The target is a mycobacterial iron ABC transporter substrate-binding protein, and the binder is a helical minibinder of 63 residues.

Target sequence: MFAADRMRSLIEAVDQKFAAVAQRHPRWRGKKALLLQGRLWQGNVVATLAGWRTDFLNDMGLVIADSIKPFAVDQRGVIPRDHIKAVLDAADVLIWMTESPEDEKALLADPEIAASQATAQRRHIFTSKEQAGAIAFSSVLSYPVVAEQLPPQISQILGA

Starting binder: MKSEKQVERAYKNAKMYEIFLKFLERLEKEGISDEALSAAFEIYDVAIDEMSPEEFEEYLKKL

Structure prediction before any mutation:
């Protein structure tokens, strides 16, 4: 049970954590990100459309790549086989909500993902199980883990 | 500078998360299988969009 004052304090604290990331990384502003399911669905890449589940990325200065919009199905972008490379290559950083090393291996073994420029340029982040869960819950109680662990991974790709 | 809509979503998500964690604690005490745990997360993923926290808590009590 959360009191209203404690809830507001938690919301503000999380907002400040992501804002601090944005302040430390002005060069990330406007860089394109995709938040992607850690497993293919029927051979397709599944992306999270811009919305409340991706707000934390915007809070760090990133924008969700437009490349997924033509493939919108409900609240997801379902990217068919013949568009995977073009969609991935339009983003500067790709965050795969993987839960195991096996998930990462399966993704990198996929012919379309393997052939992408995103792979050649090593622009993938593969989350740990803890990170994937924290992002999926999208809660002020889970986001501190994300704000701590994800920015160093983004920095290796986008620079400081 | 969160909008009123963003703040409302943050409140809902925090309540849903707390409710779900209590449910997982109950399942852990009962010795859940990996299959039951996986099903629970699938339920959460749907419920967070489709149920109020009150509806979700009532739904979980029936499980």
């Amino acid at each position: 049970m959360f009191a209203a004052d404690r809830m507001r304090s938690l919301i503000e604290a999380v907002d400040q954590k992501f804002a601090a990331v944005a302040q430390r990384h002005p060069r990330w502003r406007g860089k394109k990100a995709l938040l992607l399911q850690g497993r293919l669905w029927q051979g397709n890449v599944v992306a999270t459309l811009a919305g409340w589940r991706t707000d934390f990325l915007n809070d760090m200065g990133l924008v969700i790549a437009d490349s997924i919009k033509p493939f919108a199905v409900d609240q997801r972008g379902v990217i068919p086989r013949d568009h995977i490379k073009a969609v991935l290559d339009a983003a500067d950083v790709l965050i795969w909500m993987t839960e195991s090393p096996e998930d990462e291996k399966a993704l990198l073994a996929d012919p379309e993902i393997a052939a992408s420029q995103a792979t050649a340029q090593r622009r993938h982040i593969f989350t740990s199980k803890e990170q994937a869960g924290a992002i999926a819950f999208s809660s002020v109680l889970s986001y501190p883990v994300v704000a701590e662990q994800l920015p160093p991974q983004i920095s290796q790709i986008l620079g400081a | 500078m969160k909008s009123e809509k963003q703040v409302e979503r943050a409140y809902k998500n925090a309540k849903m998360y707390e409710i779900f964690l209590k449910f997982l604690e109950r399942l852990e005490k009962e010795g859940i299988s990996d299959e039951a745990l996986s099903a629970a997360f699938e339920i959460y993923d749907v419920a967070i969009d489709e149920m109020s926290p009150e509806e979700f808590e009532e739904y979980l009590k029936k499980l």

The site combines greasy target side chains, including Met7, Ile11, Trp52, Phe137 and Leu141, with charged ones such as Asp15 and Arg53. Every structure and effect on binding here comes from a prediction, with nothing measured. Mutations are always in the binder, and each variant is compared with the parent sequence, the best design so far.

Q: What does Q6Y+R9F+A14V do?

A: The modelled interface deteriorates sharply. In the parent's first helix, Gln6 hydrogen-bonds to target Asp55, Arg9 lies against Trp52 and Ala14 touches Met7. The more hydrophobic variant cannot be placed reliably, so its contacts are unknown.

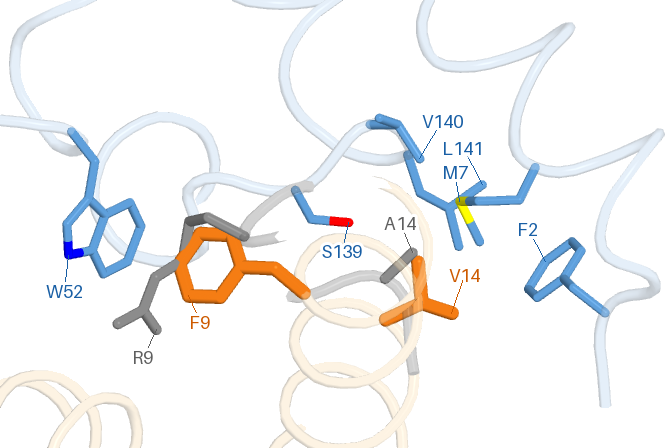
A14V and R9F near target Met7, Trp52 and Leu141, with old side chains gray, new ones orange and target residues blue. Here and below, any dashes link polar atoms that lie close in one sampled model; the text goes by what most predictions agree on, which may be fewer bonds.

Q: How does Q6E+Y17W+D49S fare?

A: It falls far behind in the prediction, with no dependable pose. Glu6 may repel target Asp55, Ser49 cannot keep the second helix's salt bridge to Arg53, and tryptophan may crowd Tyr17's place against Phe137, Ser139 and Leu141.

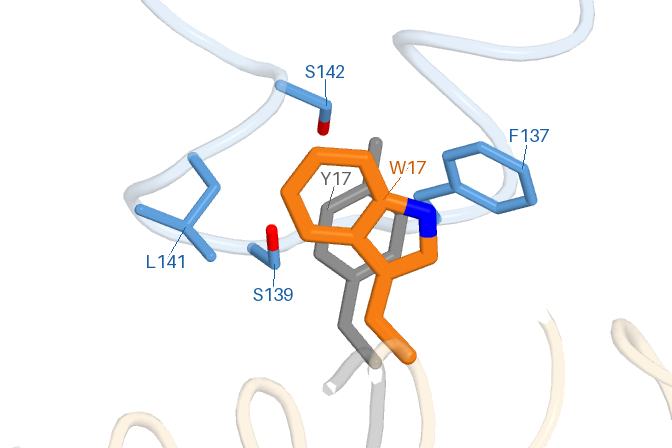
Y17W beside target Phe137, Ser139 and Leu141.

Q: What about Y11E alone?

A: It underperforms in silico. Binder Tyr11 rests on target Met7 and Ile11, whereas glutamate keeps only Met7. A charged group probably covers this greasy patch poorly, and a new contact between binder Asn13 and target Trp52 does not compensate.

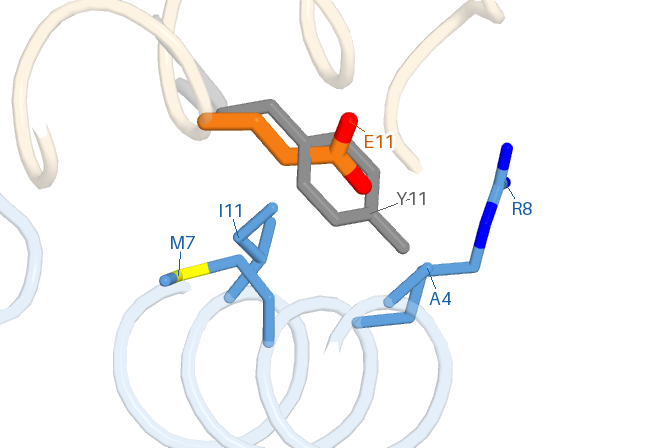
Y11E with target Met7 and Ile11.

Q: And Y11E+Y17W+D49S?

A: The modelled interface deteriorates badly, and the binder's placement becomes uncertain. The drop exceeds that of Y11E alone, suggesting a further cost from enlarging Tyr17, losing the salt bridge to target Arg53, or both.

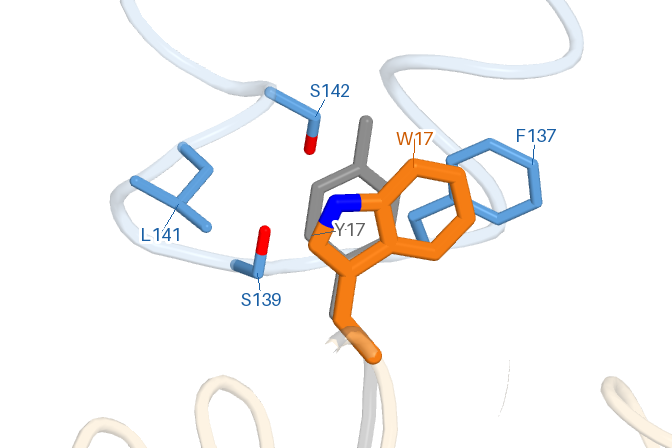
Y17W next to target Phe137, Leu141 and Ser142.

Q: What comes of N13D+K22L+Y44R?

A: This variant comes out behind in the prediction and has no settled pose. Binder Asn13 hydrogen-bonds to the backbone of target Ser138, and aspartate lacks its donor group. Arginine replaces the Tyr44 ring lying on target Phe137, while binder Lys22 has no lasting contact to lose.

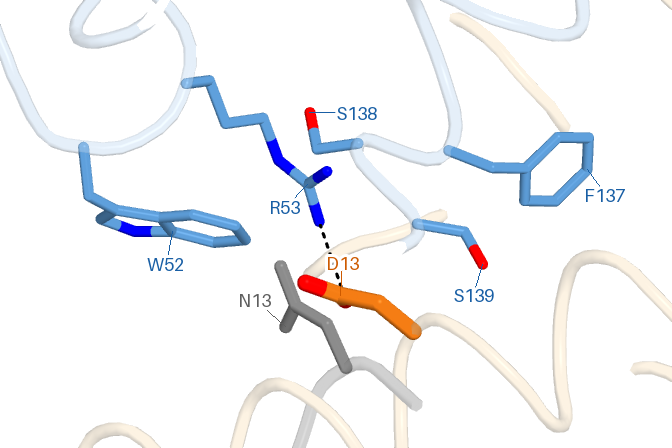
N13D near target Trp52, Phe137 and Ser138.

Q: How does Y11W+N13Q+D49F compare?

A: It underperforms heavily in silico. Larger side chains could disturb the fit on target Met7 and Ile11 and the hydrogen bond to Ser138, and phenylalanine cannot pair with Arg53. Without a trustworthy pose, these remain guesses.

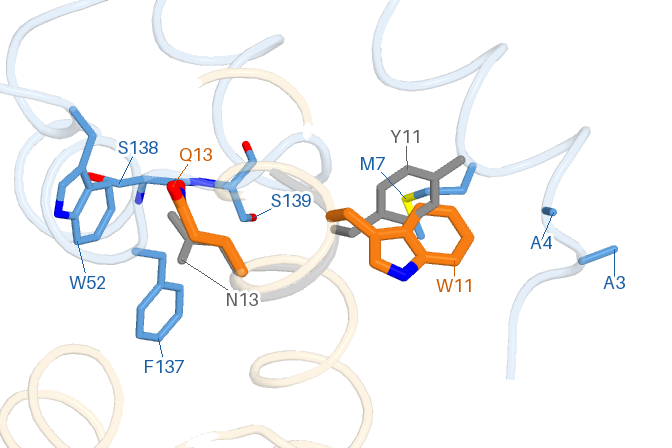
N13Q and Y11W with target Met7, Trp52 and Ser138.

Q: What happens with A14D+K22L+D49G?

A: The modelled interface deteriorates, leaving no clear binding arrangement. Aspartate brings charge to where Ala14 meets hydrophobic target Met7, and Gly49 gives up the salt bridge to Arg53. Either may matter, and the effect of Leu22 cannot be separated.

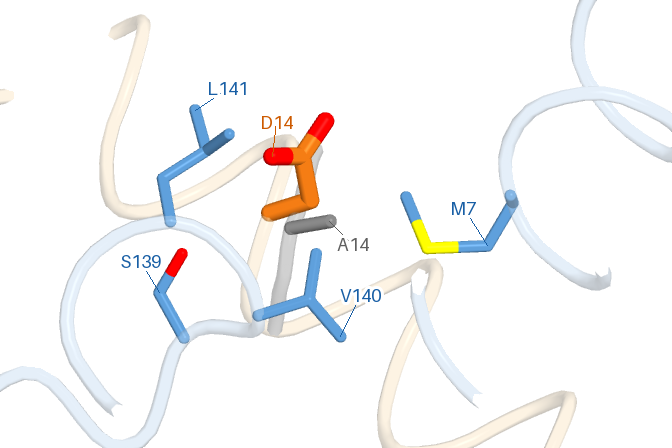
A14D among target Met7, Val140 and Leu141.

Q: What is the effect of F20V?

A: The prediction is about level, so the parent sequence stays. Valine, in the first helix, still touches target Phe137, suggesting that an aromatic ring is not essential here. Binder Ala14 also gains contact with target Leu141, and binder Leu37 with target Lys129.

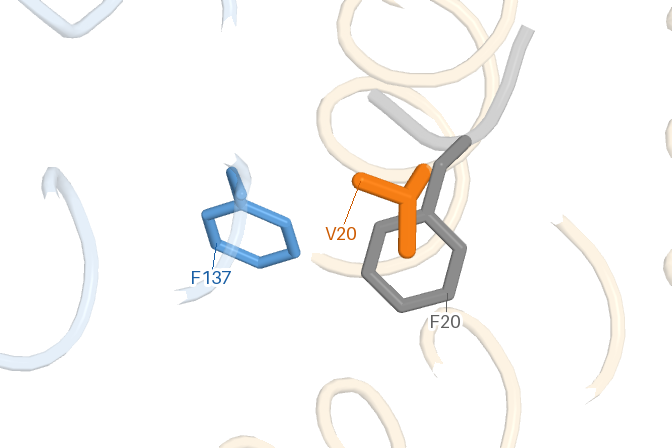
F20V against target Phe137.

Q: Where does R9Q+Y17R+E18L land?

A: It lands far behind in the prediction, without a credible pose. The variant alters the binder's contacts with target Trp52 and Phe2, and puts a charge where Tyr17 meets Phe137 and Leu141. That charge is a plausible liability, but it is not tested alone.

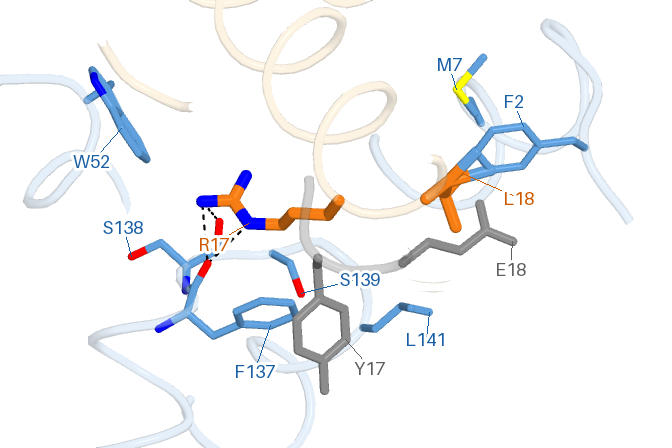
Y17R and E18L with target Phe2, Phe137 and Leu141.

Q: What does K2R do?

A: The modelled interface is essentially unchanged, and the mutation is not kept. Lys2, in the binder's opening loop, forms salt bridges with target Asp15 and Asp59. Arginine keeps Asp15, loses Asp59 and touches Ile11, while binder Tyr11 gains target Ala4, apparently an even trade.

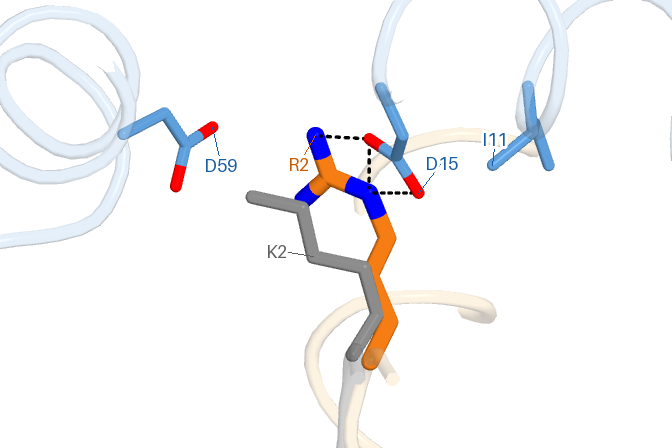
K2R with target Ile11, Asp15 and Asp59.

Q: How about Y17L+E18W+Y44M?

A: In silico it underperforms by a wide margin, and its position is unresolved. Both mutated tyrosines lie on target Phe137 in the parent, and tryptophan adds bulk where Glu18 meets target Phe2. Hydrophobicity alone does not seem to preserve the fit.

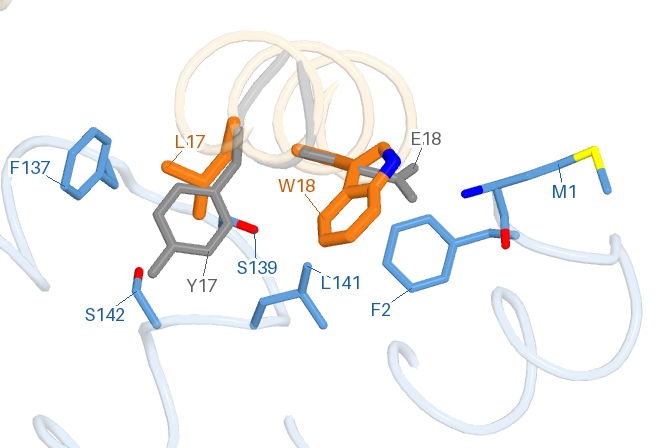
Y17L and E18W laid onto the parent's pose, near target Phe2, Phe137 and Leu141.

Q: What follows from F41V+Y44S+D49P?

A: The variant comes out behind in the prediction, with no reliable placement. The second helix loses the Phe41 and Tyr44 rings that touch target Phe137. Proline removes the charge paired with Arg53 and may also distort the helix.

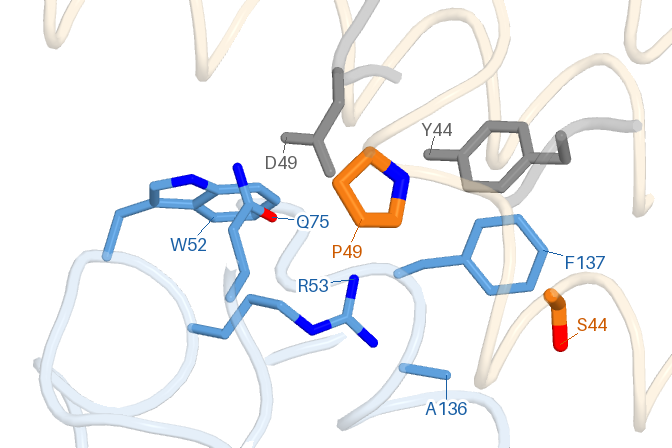
D49P and Y44S near target Trp52, Arg53 and Phe137.

Q: What does R9E do on its own?

A: The modelled interface deteriorates severely, and no firm pose remains. Binder Arg9 lies against target Trp52, and an aromatic face generally suits a positive charge better than a negative one. Losing that pairing is a likely cause.

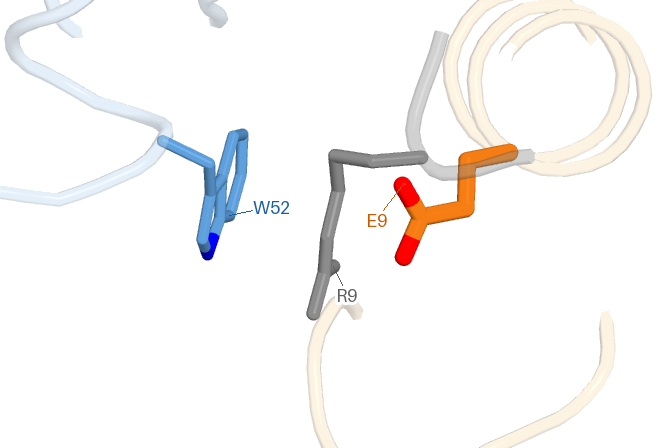
R9E beside target Trp52.

Q: And A14R on its own?

A: It underperforms greatly in silico and cannot be docked with certainty. Binder Ala14 sits against target Met7, where a long, charged side chain is probably hard to accommodate.

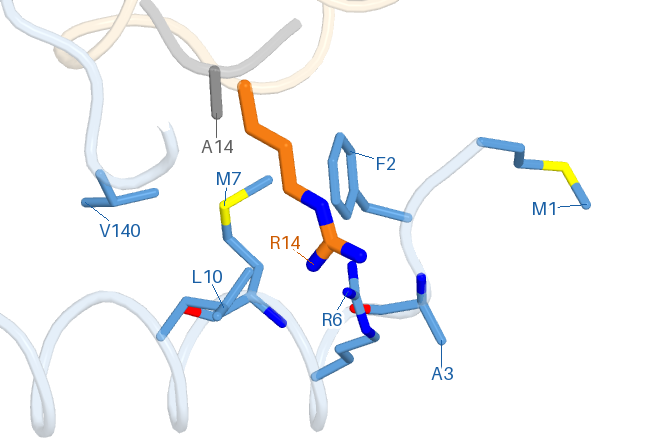
A14R laid onto the parent's pose, near target Phe2, Arg6, Met7 and Val140.

Q: How does Q6G+E18L+Y44F turn out?

A: It ends far behind in the prediction, its pose in doubt. Glycine removes the side chain that hydrogen-bonds to target Asp55 and may loosen the first helix. The contacts do not show why leucine by target Phe2 or phenylalanine by Phe137 would hurt.

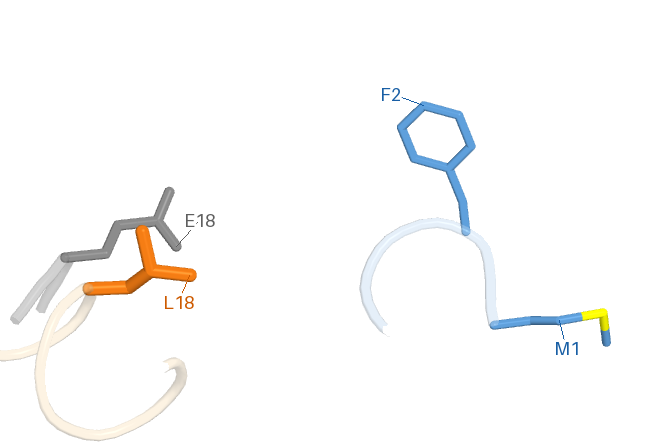
E18L with target Met1 and Phe2.

Q: What results from A10Q+Y44G+I48M?

A: The modelled interface improves, and this variant becomes the parent sequence. In the first helix, Ala10 touches only target Ile11. Gln10 also reaches Met7, Ser139 and Val140, and hydrogen-bonds to the backbone of Ser138 and Val140, a good use of an amide beside a loop. In the second helix, Gly44 only grazes target Phe137, but Met48 keeps Ile48's contact with Trp52 and extends to Phe137, perhaps using the vacated space.

The pose shifts as well. Binder Val7 and Glu4 engage target Arg8, Ala14 leaves target Met7, and Lys2 gains target Ile11 while losing its packing on Asp15 and its salt bridge to Asp59. No single mutation can be credited.

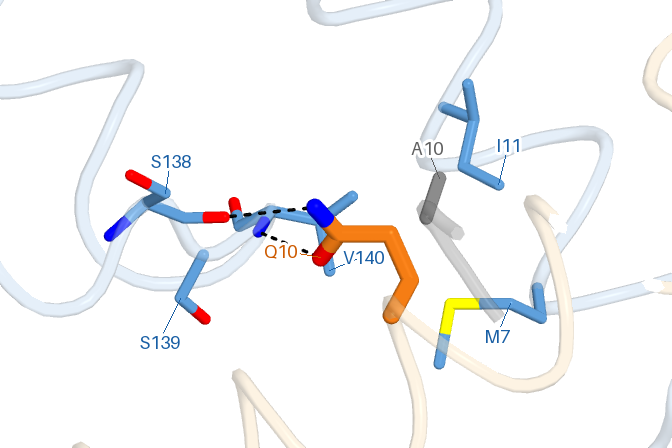
A10Q with target Met7, Ile11, Ser138 and Val140.

Q: What does A14L do in this parent?

A: It outperforms the parent in silico and is kept. In the shifted pose, binder Ala14 faces target Leu141, and leucine retains that contact, probably covering more greasy surface without the charge of aspartate or arginine. The gain comes despite the loss of binder Glu4's salt bridge to target Arg8. Valine is tried only with other mutations in the earlier parent, so it offers no clean comparison.

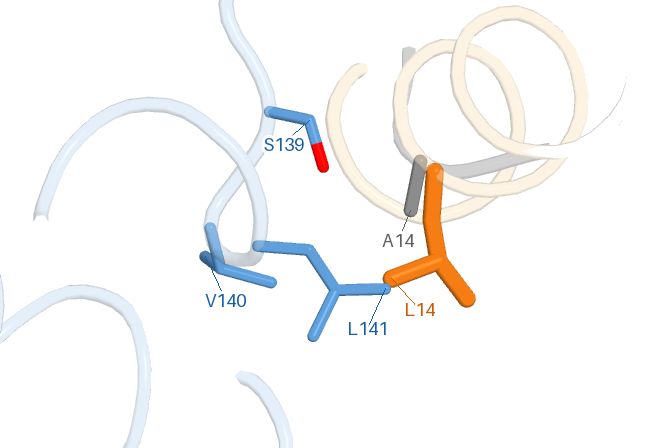
A14L beside target Ser139, Val140 and Leu141.

The best design overall carries A10Q+A14L+Y44G+I48M. It comes out far ahead of the start in the prediction, with a confidently modelled interface.

Final binder: MKSEKQVERQYKNLKMYEIFLKFLERLEKEGISDEALSAAFEIGDVAMDEMSPEEFEEYLKKL

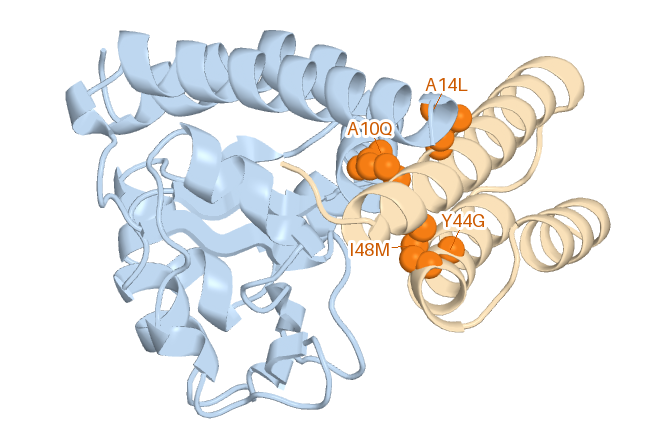
The final complex, with the target pale blue, the binder pale orange and side chains that differ from the start as orange spheres.

Against this target, the predictions favor hydrophobic cover around Phe137 and Leu141. Binder Tyr17 spans both, Leu14 meets Leu141, and Met16, Phe20, Met48 and Phe56 gather on Phe137. Valine serves about as well at position 20 in the starting design, and position 44 can be glycine, at least alongside Gln10 and Met48.

They also favor amides at binder positions 10 and 13, which hydrogen-bond to the backbone of the target's Ser138 loop, along with Arg9 against target Trp52 and Tyr11 against target Met7. Complementary charges complete the modelled interface: binder Lys2 pairs with target Asp15, binder Asp45 with Arg53 and Arg76, and binder Asp49 with Arg53.

The clearest things to avoid are glutamate at binder position 9 or 11 and arginine at 14, each predicted to be harmful alone. Replacing Tyr17 or Asp49 also looks risky, although that evidence comes only from combined mutations.